The target is a DUF2635 domain-containing protein from Gammaproteobacteria, possibly just one domain of it: MAEVFVKPAPGRFVRDPLTLAPLAAEGERKPRSSYWLKRLRDGDVIETDVKPKAPRARTGKETD

The starting binder is an antibody Fv: VH: QVQLVQSGAEVKKPGSSVKVSCKASGGSFSKLPTSWVRQAPGQGLEYLGYILPAVDLDNYNEKFKGRVTITADKSTSTAYMELSSLRSEDTAVYYCARKNTGDLPPGSAFDVWGQGTMVTVSS VL: DVVMTQSPLSLPVTLGQPASISCRSSQSLQNSNGYTFLNWFQQRPGQSPRRLIYKVSSRASGVPDRFSGSGSGTDFTLKISRVEAEDVGVYYCMQLRYYPLTFGQGTKLEIK

Computed backbone of the complex, before any changes:
């Protein structure tokens, strides 16, 4: 209940409001805050039931 | 240049509440979050939460949920942190922090810090 | 919560000598995009914290190049190549991948 698993909706670009880092395309665990609930409500993100997998072991090319 | 000026030191009794202010100047207040971090004497830093005034949205550390309220007044560019049901272990310096205006690199936080507000909770 | 563990907690260093501070996280700070969410802060005596390093190794504006950061995944290091008197203070690592944000316990650097 304290967390949601969210990814950007198709064609949408979403950043974490504190870190400004882009939300990963596969989705991330985020707090169930009013910010993320509003992103869900407005259709900027969609909730995913994909369980997190181990992250890649090394940094890929950064695209920011 | 963003500058953060906090309200003065407070001495409080257990069971009471404290409200610390953090006035921002020299930059956009409402578009960037204002965060609160505390530090007990001789101890490390502890994150409390933030508010994003433009959309009136917040996030709190669950450890403090029910006791901490973070608010903002856009007309005065001032953020507030209120902590209720004070205990002696809440004795700490309370800081506000936020990003500077200008270059906003991803993966970073807390470019600018207030001077801190000492809150002492004693009988 | 993600636990951040620093070592050593106390670091006496001779002026002009190198210093090294370790920080370990209980979970990987690298997300699937390859970003690694690890910052370092310095707190001089009687002052507010100051950001030194973000994204493991990127120096914040105005930070001297004698400060460097490295590491990946769960293991990170802050190095000072030649310690100066102004470097006295407490150093904190912080993770910002998961909420709540969490800090290491701090490493107190002193000149011996």
């Amino acid at each position: 209940m304290a967390e949601v698993f969210v990814k950007p909706a198709p064609g949408r670009f979403v950043r974490d409001p504190l870190t400004l880092a882009p939300l990963a395309a596969e989705g991330e665990r985020k707090p169930r805050s009013s910010y993320w609930l509003k992103r869900l409500r407005d259709g900027d993100v969609i909730e995913t039931d994909v369980k997190p997998k181990a992250p890649r072991a090394r940094t890929g090319k950064e695209t920011d | 240049q963003v500058q953060l000026v906090q309200s003065g030191a407070e001495v409080k009794k257990p069971g009471s509440s404290v409200k610390v202010s953090c006035k921002a100047s020299g930059g956009s207040f409402s578009k960037l979050p204002t965060s609160w971090v505390r530090q007990a004497p001789g101890q490390g830093l502890e994150y409390l939460g933030y508010i994003l005034p433009a959309v009136d949205l917040d996030n709190y550390n669950e450890k403090f949920k029910g006791r901490v309220t973070i608010t903002a007044d856009k007309s005065t560019s001032t953020a507030y942190m209120e902590l209720s049901s004070l205990r002696s272990e809440d004795t700490a310096v309370y800081y506000c922090a936020r990003k500077n205006t200008g270059d906003l690199p991803p993966g970073s936080a807390f470019d600018v810090w207030g001077q801190g507000t000492m809150v002492t909770v004693s009988s | 919560d993600v636990v951040m563990t620093q070592s050593p907690l106390s670091l006496p260093v001779t002026l002009g000598q190198p210093a090294s501070i370790s920080c370990r996280s209980s979970q990987s700070l690298q997300n699937s995009n390859g970003y690694t969410f690890l910052n370092w802060f310095q707190q001089r005596p009687g002052q507010s914290p100051r950001r030194l390093i973000y994204k493991v190794s990127s120096r914040a504006s105005g930070v001297p190049d004698r400060f460097s950061g490295s590491g990946s995944g769960t293991d990170f290091t802050l190095k000072i190549s030649r310690v100066e008197a102004e470097d006295v203070g407490v150093y904190y690592c912080m993770q910002l991948r998961y909420y709540p944000l969490t800090f290491g316990q701090g490493t107190k650097l002193e000149i011996k």

The site centers on the target loop from P17 to E26, especially its largely nonpolar stretch of L18, T19, L20 and A21. Heavy-chain CDR-H3 and light-chain CDR-L3 meet over this stretch, CDR-L1 follows the loop out to target E26, and CDR-H2 reaches the helical target residues S34 and Y35. Numbering runs sequentially along each chain, without an antibody numbering scheme.

The structures and binding effects here may be plausible, but all are computed, not measured. Each trial is compared with the parent sequence, meaning the best design up to that point.

## Trial 1: heavy-chain S108D

Heavy-chain S108, in CDR-H3, only grazes target L18 and T19. Aspartate here is expected to make little difference to binding, so the parent sequence stays. The new side chain just brushes target T19, while heavy-chain A109 picks up target L18. The position is probably too peripheral for the charge to matter.

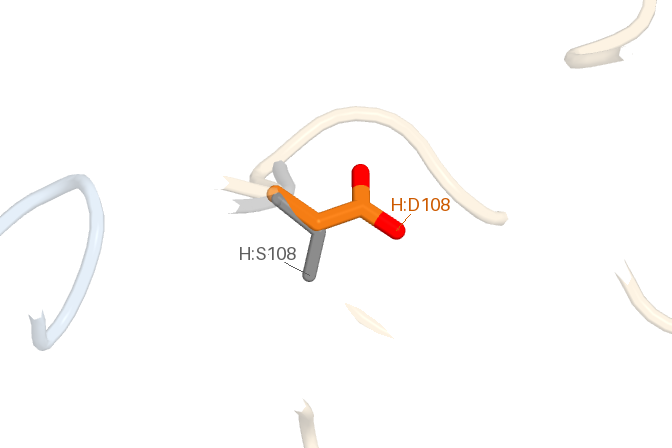
Heavy-chain S108D, with the old side chain gray and the new one orange; target residues, blue in the close-ups, are too distant to appear here. Each close-up shows one of several predicted models, with close polar atoms joined by dashes; the text counts only contacts that most of the models share.

## Trial 2: heavy-chain L57G/K99H

Heavy-chain L57 in CDR-H2 rests against target S34 and Y35, and K99 in CDR-H3 lies against target L20. The pair is expected to help, and both mutations enter the parent sequence.

The pose shifts, with G57 only skimming the helix. H99 keeps the contact with target L20 and adds a hydrogen bond to the backbone of target L18, a residue that heavy-chain A109 now also touches. A compact, mostly neutral histidine may suit this nonpolar stretch better than lysine, and glycine may give the Fv room to settle, but their effects cannot be separated.

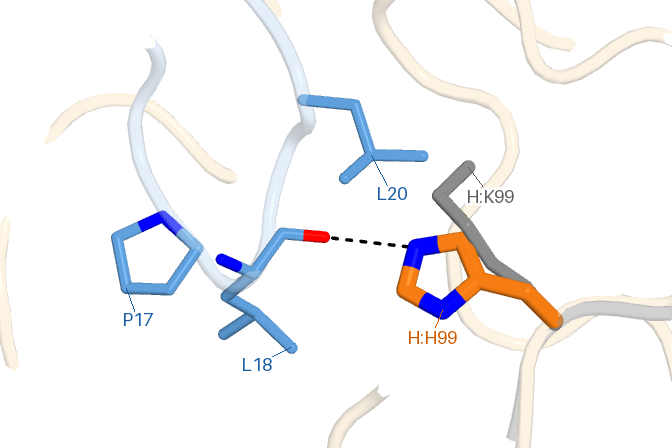
Heavy-chain K99H beside target P17, L18 and L20, with the old binder laid onto the new pose.

## Trial 3: heavy-chain G57L/light-chain N33Y

Leucine returns in place of heavy-chain G57, which skims target S34 and Y35, and tyrosine replaces light-chain N33, which contacts target A24 from CDR-L1. This is expected to hurt and is dropped. The variant cannot be placed reliably on the target, so its contacts are unknown. Added bulk at either edge of the site could be responsible.

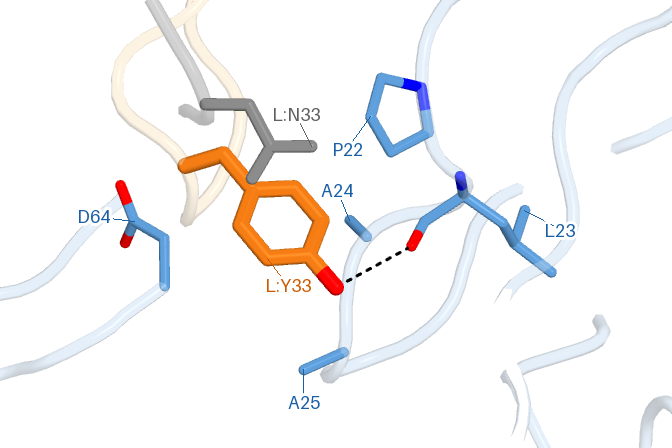
Light-chain N33Y with target P22, L23, A24 and A25.

## Trial 4: heavy-chain G57L/H99G

The same leucine near the target helix now comes with removal of the heavy-chain H99 side chain, which hydrogen-bonds to the target L18 backbone and touches L20. The combination is expected to hurt badly, and the parent sequence stands. No dependable pose emerges. Since this fares worse than trial 3, which shares G57L, losing the histidine or loosening CDR-H3 with glycine is a likely contributor.

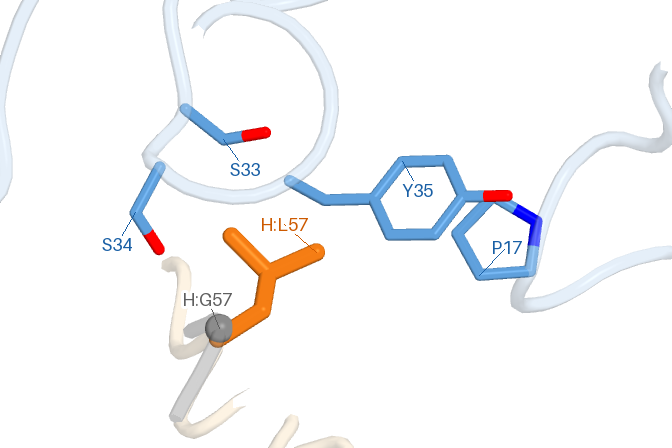
Heavy-chain G57L near target P17, S33, S34 and Y35, with the variant laid onto the earlier pose.

## Trial 5: heavy-chain Y50V/light-chain Y99Q

Two tyrosines change: heavy-chain Y50 in CDR-H2, which touches target L18, and light-chain Y99 in CDR-L3, which touches target P31. Replacing them is expected to hurt, so both stay. The modelled complex is too uncertain to read, but valine and glutamine plausibly cover less of these nonpolar residues than aromatic rings do.

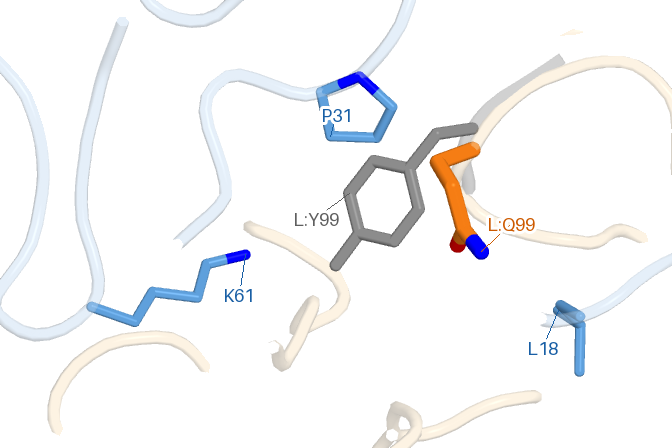
Light-chain Y99Q near target L18, P31 and K61, with the variant laid onto the earlier pose.

## Trial 6: light-chain L96Y

Light-chain L96 in CDR-L3 sits against target T19. With tyrosine, predicted binding is about the same, and the mutation is not kept. Y96 still meets T19, but the pose shifts, heavy-chain H99 loses its hydrogen bond to target L18, and light-chain F37 leaves target T19. The ring seems to be accommodated without a net benefit.

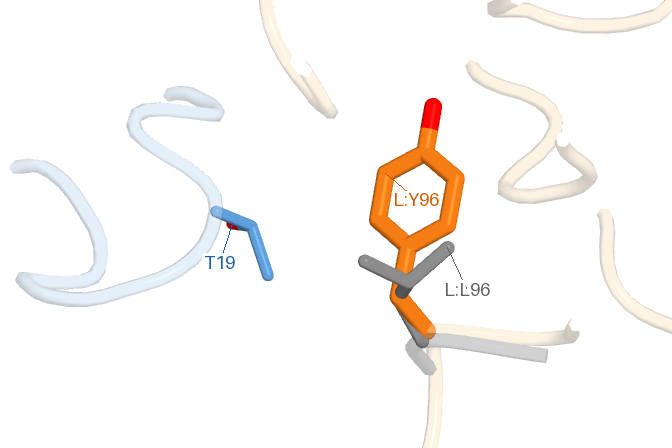
Light-chain L96Y next to target T19.

## Trial 7: heavy-chain P106F/light-chain L101F

Heavy-chain P106 in CDR-H3 contacts target A21, and light-chain L101 in CDR-L3 contacts target L18. Phenylalanine at both is expected to hurt, and neither is carried forward.

F106 spreads over target L20, A21 and P22, and F101 retains target L18, so the contacts do not explain the result. Perhaps proline supports the shape of CDR-H3, or a ring fits poorly beside L18.

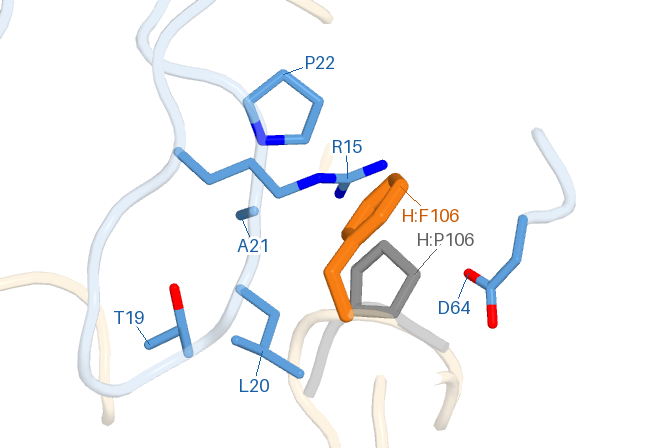
Heavy-chain P106F near target T19, L20, A21 and P22, with the old binder laid onto the new pose.

## Trial 8: light-chain S32D/L96W

Light-chain S32 in CDR-L1 hydrogen-bonds to target E26, while L96 touches target T19. These mutations are expected to hurt and are discarded. There is no trustworthy pose to inspect. Aspartate could repel the target glutamate, and tryptophan might exceed the space that accepts tyrosine.

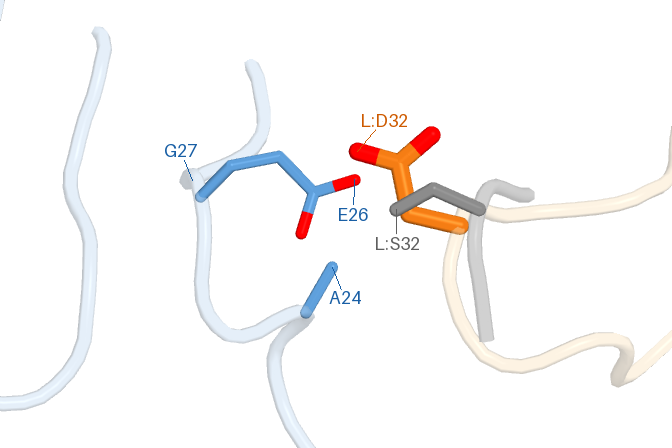
Light-chain S32D near target A24, E26 and G27, with the variant laid onto the earlier pose.

## Trial 9: heavy-chain S108Y/light-chain L96F

Heavy-chain S108 lightly brushes target T19 and L20, and light-chain L96 also meets T19. Making both aromatic is expected to hurt a great deal, leaving the parent sequence unchanged. The binding geometry is unresolved. Because position 96 tolerates tyrosine alone, suspicion falls on Y108 or on two rings competing for space around target T19.

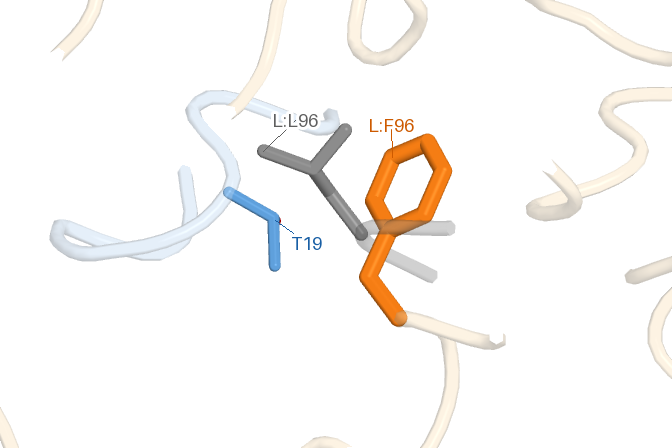
Light-chain L96F next to target T19.

## Trial 10: heavy-chain G107L

Heavy-chain G107 in CDR-H3 makes a backbone-to-backbone hydrogen bond with target T19. Leucine here is expected to help greatly, and it joins the parent sequence.

The hydrogen bond persists, and heavy-chain H99 gains packing against target L18 as heavy-chain A109 loses it. The credit belongs to this single mutation, yet such modest contact changes hardly explain the size of the effect. Leucine is less flexible than glycine, so it may hold the loop in a shape ready to make that bond.

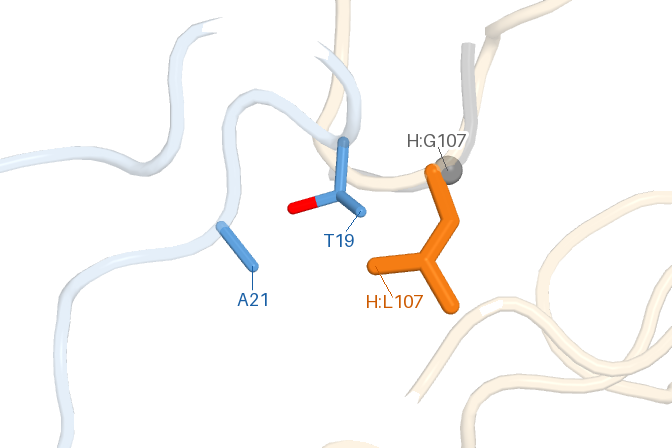
Heavy-chain G107L with target T19 and A21.

## Trial 11: heavy-chain G57A/light-chain L96D

Heavy-chain G57 now only grazes target S34, and light-chain L96 still lies against target T19. This pair is expected to hurt severely and is set aside.

A57 reaches target P17 and Y35, and D96 stays on T19. Heavy-chain Y50 and light-chain Y98 gain target P17 and R29, respectively, but heavy-chain L52 loses target Y35, and target P22 loses both its hydrogen bond with light-chain N33 and its contact with light-chain Y35. Burying a charge where leucine sat is the likeliest cost, though alanine may contribute.

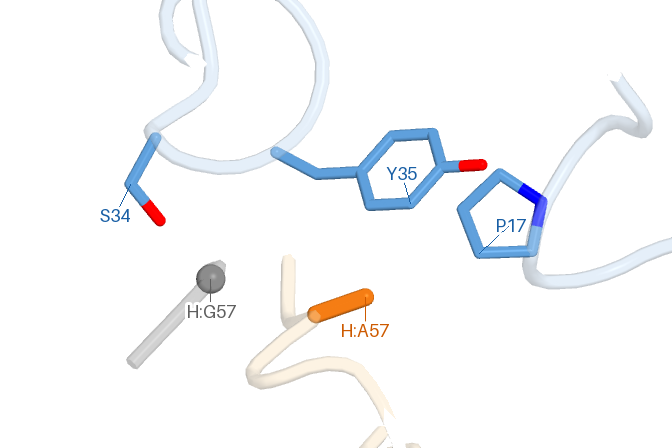
Heavy-chain G57A with target P17, S34 and Y35.

## Trial 12: heavy-chain D111A/light-chain L101P

Heavy-chain D111, at the base of CDR-H3, has no lasting contact with the target, whereas light-chain L101 touches target L18. Together the mutations are expected to help, and both are carried forward.

A111 remains off the target and P101 keeps L18. Heavy-chain P33, Y50 and P106 gain target L20, P17 and P22, respectively, while heavy-chain L52, H99 and L104 lose target Y35, L18 and L20. This redistribution suggests a change in loop shape, which either mutation could cause.

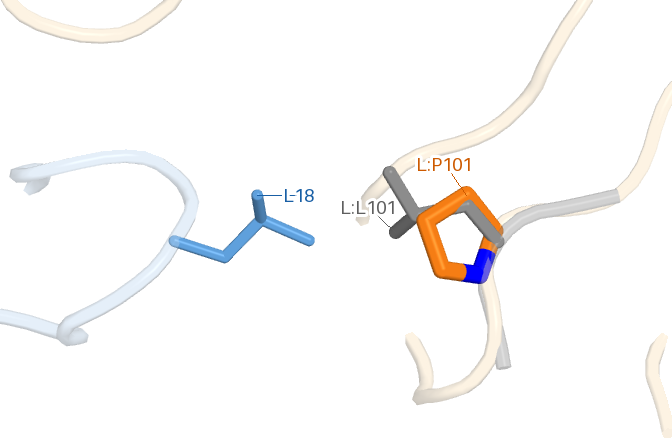
Light-chain L101P beside target L18, with the old binder laid onto the new pose.

## Trial 13: light-chain S32K/N33W

In CDR-L1, light-chain S32 rests against target E26 and N33 against target A24. Lysine and tryptophan are expected to hurt substantially, so the parent sequence holds.

K32 still touches E26, and W33 covers target P22 and A24. Light-chain L96 gains target L18, while heavy-chain P106 loses target P22. The contacts offer no clear cause, and lysine ought to complement glutamate. Taken with trials 3 and 8, the result suggests that this edge prefers small side chains.

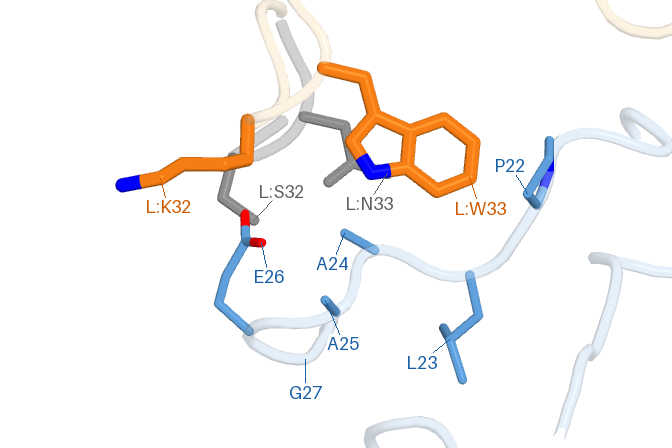
Light-chain S32K/N33W along target P22 through G27.

## Trial 14: heavy-chain H99D/P105A

Heavy-chain H99 contacts target T19 and L20, while P105, also in CDR-H3, makes no consistent contact. The double mutation is expected to hurt and is not retained. D99 scarcely reaches L20, A105 stays off the target, and heavy-chain P33 and P106 lose target L20 and P22. A short, charged aspartate probably fills the histidine's place poorly, although removing proline could also loosen the loop.

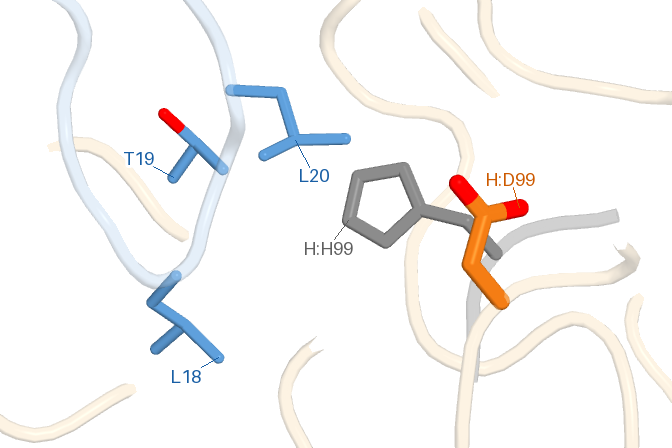
Heavy-chain H99D with target L18, T19 and L20.

## Trial 15: heavy-chain S108N

In the current parent sequence, heavy-chain S108 has no persistent target contact. Asparagine is expected to neither help nor hurt, so serine remains. N108 brushes target T19, and heavy-chain L107 gains target A21. As with aspartate, a small polar replacement seems to matter little here.

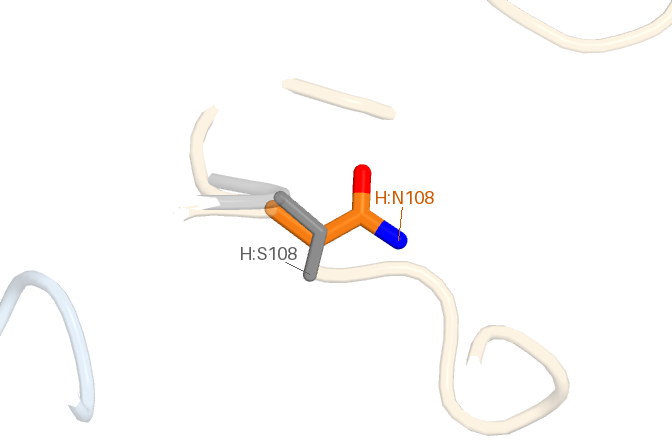
Heavy-chain S108N, with no target residue near enough to draw.

## Trial 16: heavy-chain P33I/light-chain V56R

Heavy-chain P33 in CDR-H1 touches target L18 and L20, while light-chain V56 in CDR-L2 makes no stable contact. The change is expected to hurt, and it is dropped.

The pose shifts, placing I33 against target P17 and L18, with R56 still off the target. Heavy-chain L52 trades target P17 for Y35, heavy-chain H99 hydrogen-bonds to the P17 backbone, and heavy-chain L104 regains target L20. However, heavy-chain P106 loses target P22, and light-chain Q27 loses its hydrogen bond to target R29. The branched isoleucine may nudge the Fv out of place, though arginine's role is not isolated.

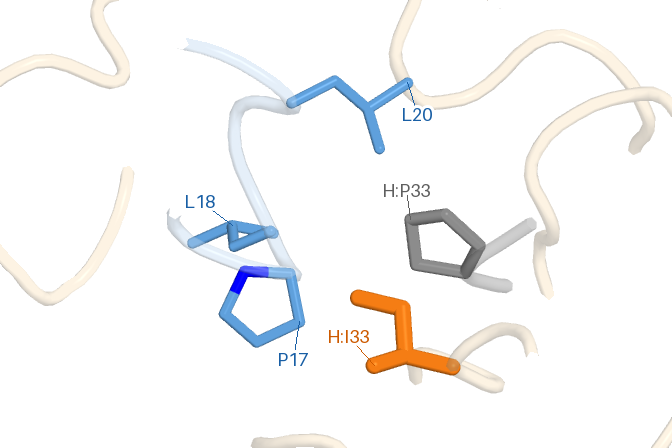
Heavy-chain P33I with target P17, L18 and L20.

## The resulting design

The best design carries heavy-chain L57G/K99H/G107L/D111A and light-chain L101P: VH: QVQLVQSGAEVKKPGSSVKVSCKASGGSFSKLPTSWVRQAPGQGLEYLGYILPAVDGDNYNEKFKGRVTITADKSTSTAYMELSSLRSEDTAVYYCARHNTGDLPPLSAFAVWGQGTMVTVSS VL: DVVMTQSPLSLPVTLGQPASISCRSSQSLQNSNGYTFLNWFQQRPGQSPRRLIYKVSSRASGVPDRFSGSGSGTDFTLKISRVEAEDVGVYYCMQLRYYPPTFGQGTKLEIK

It is predicted to bind far better than the starting Fv, with moderate confidence in the modelled interface.

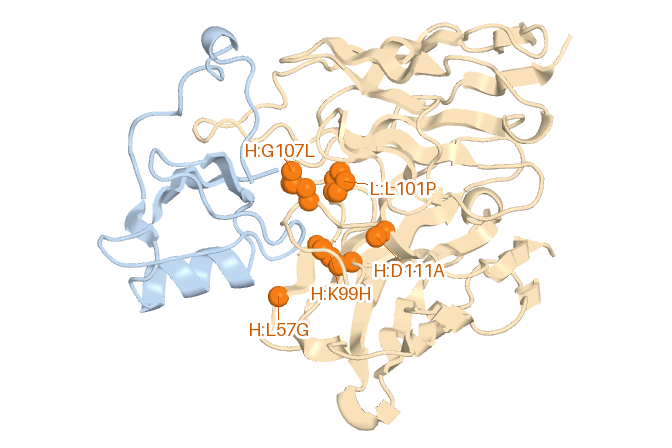
The whole final complex, with the target pale blue, the binder pale orange and side chains that differ from the start as orange spheres.

The predictions favor a close, largely uncharged fit around target P17 to P22. The clearest preference is leucine over glycine at heavy-chain 107, whose backbone bonds to target T19. Around it, they favor histidine at heavy-chain 99, prolines at heavy-chain 33 and 106 and light-chain 101, tyrosines at heavy-chain 50 and light-chain 99, and leucine or tyrosine at light-chain 96. Farther out, small residues fare best: glycine at heavy-chain 57, alanine at heavy-chain 111, and neutral polar ones at light-chain 32 and 33. Heavy-chain 108 accepts serine, aspartate or asparagine.

The predictions argue against aspartate at heavy-chain 99 or light-chain 32 and 96, bulky residues at light-chain 32 and 33, and pairs of added aromatic rings around the central loop, even when they bring more contacts. Most of these preferences come from paired mutations, so they are firmer for the combinations than for any one residue.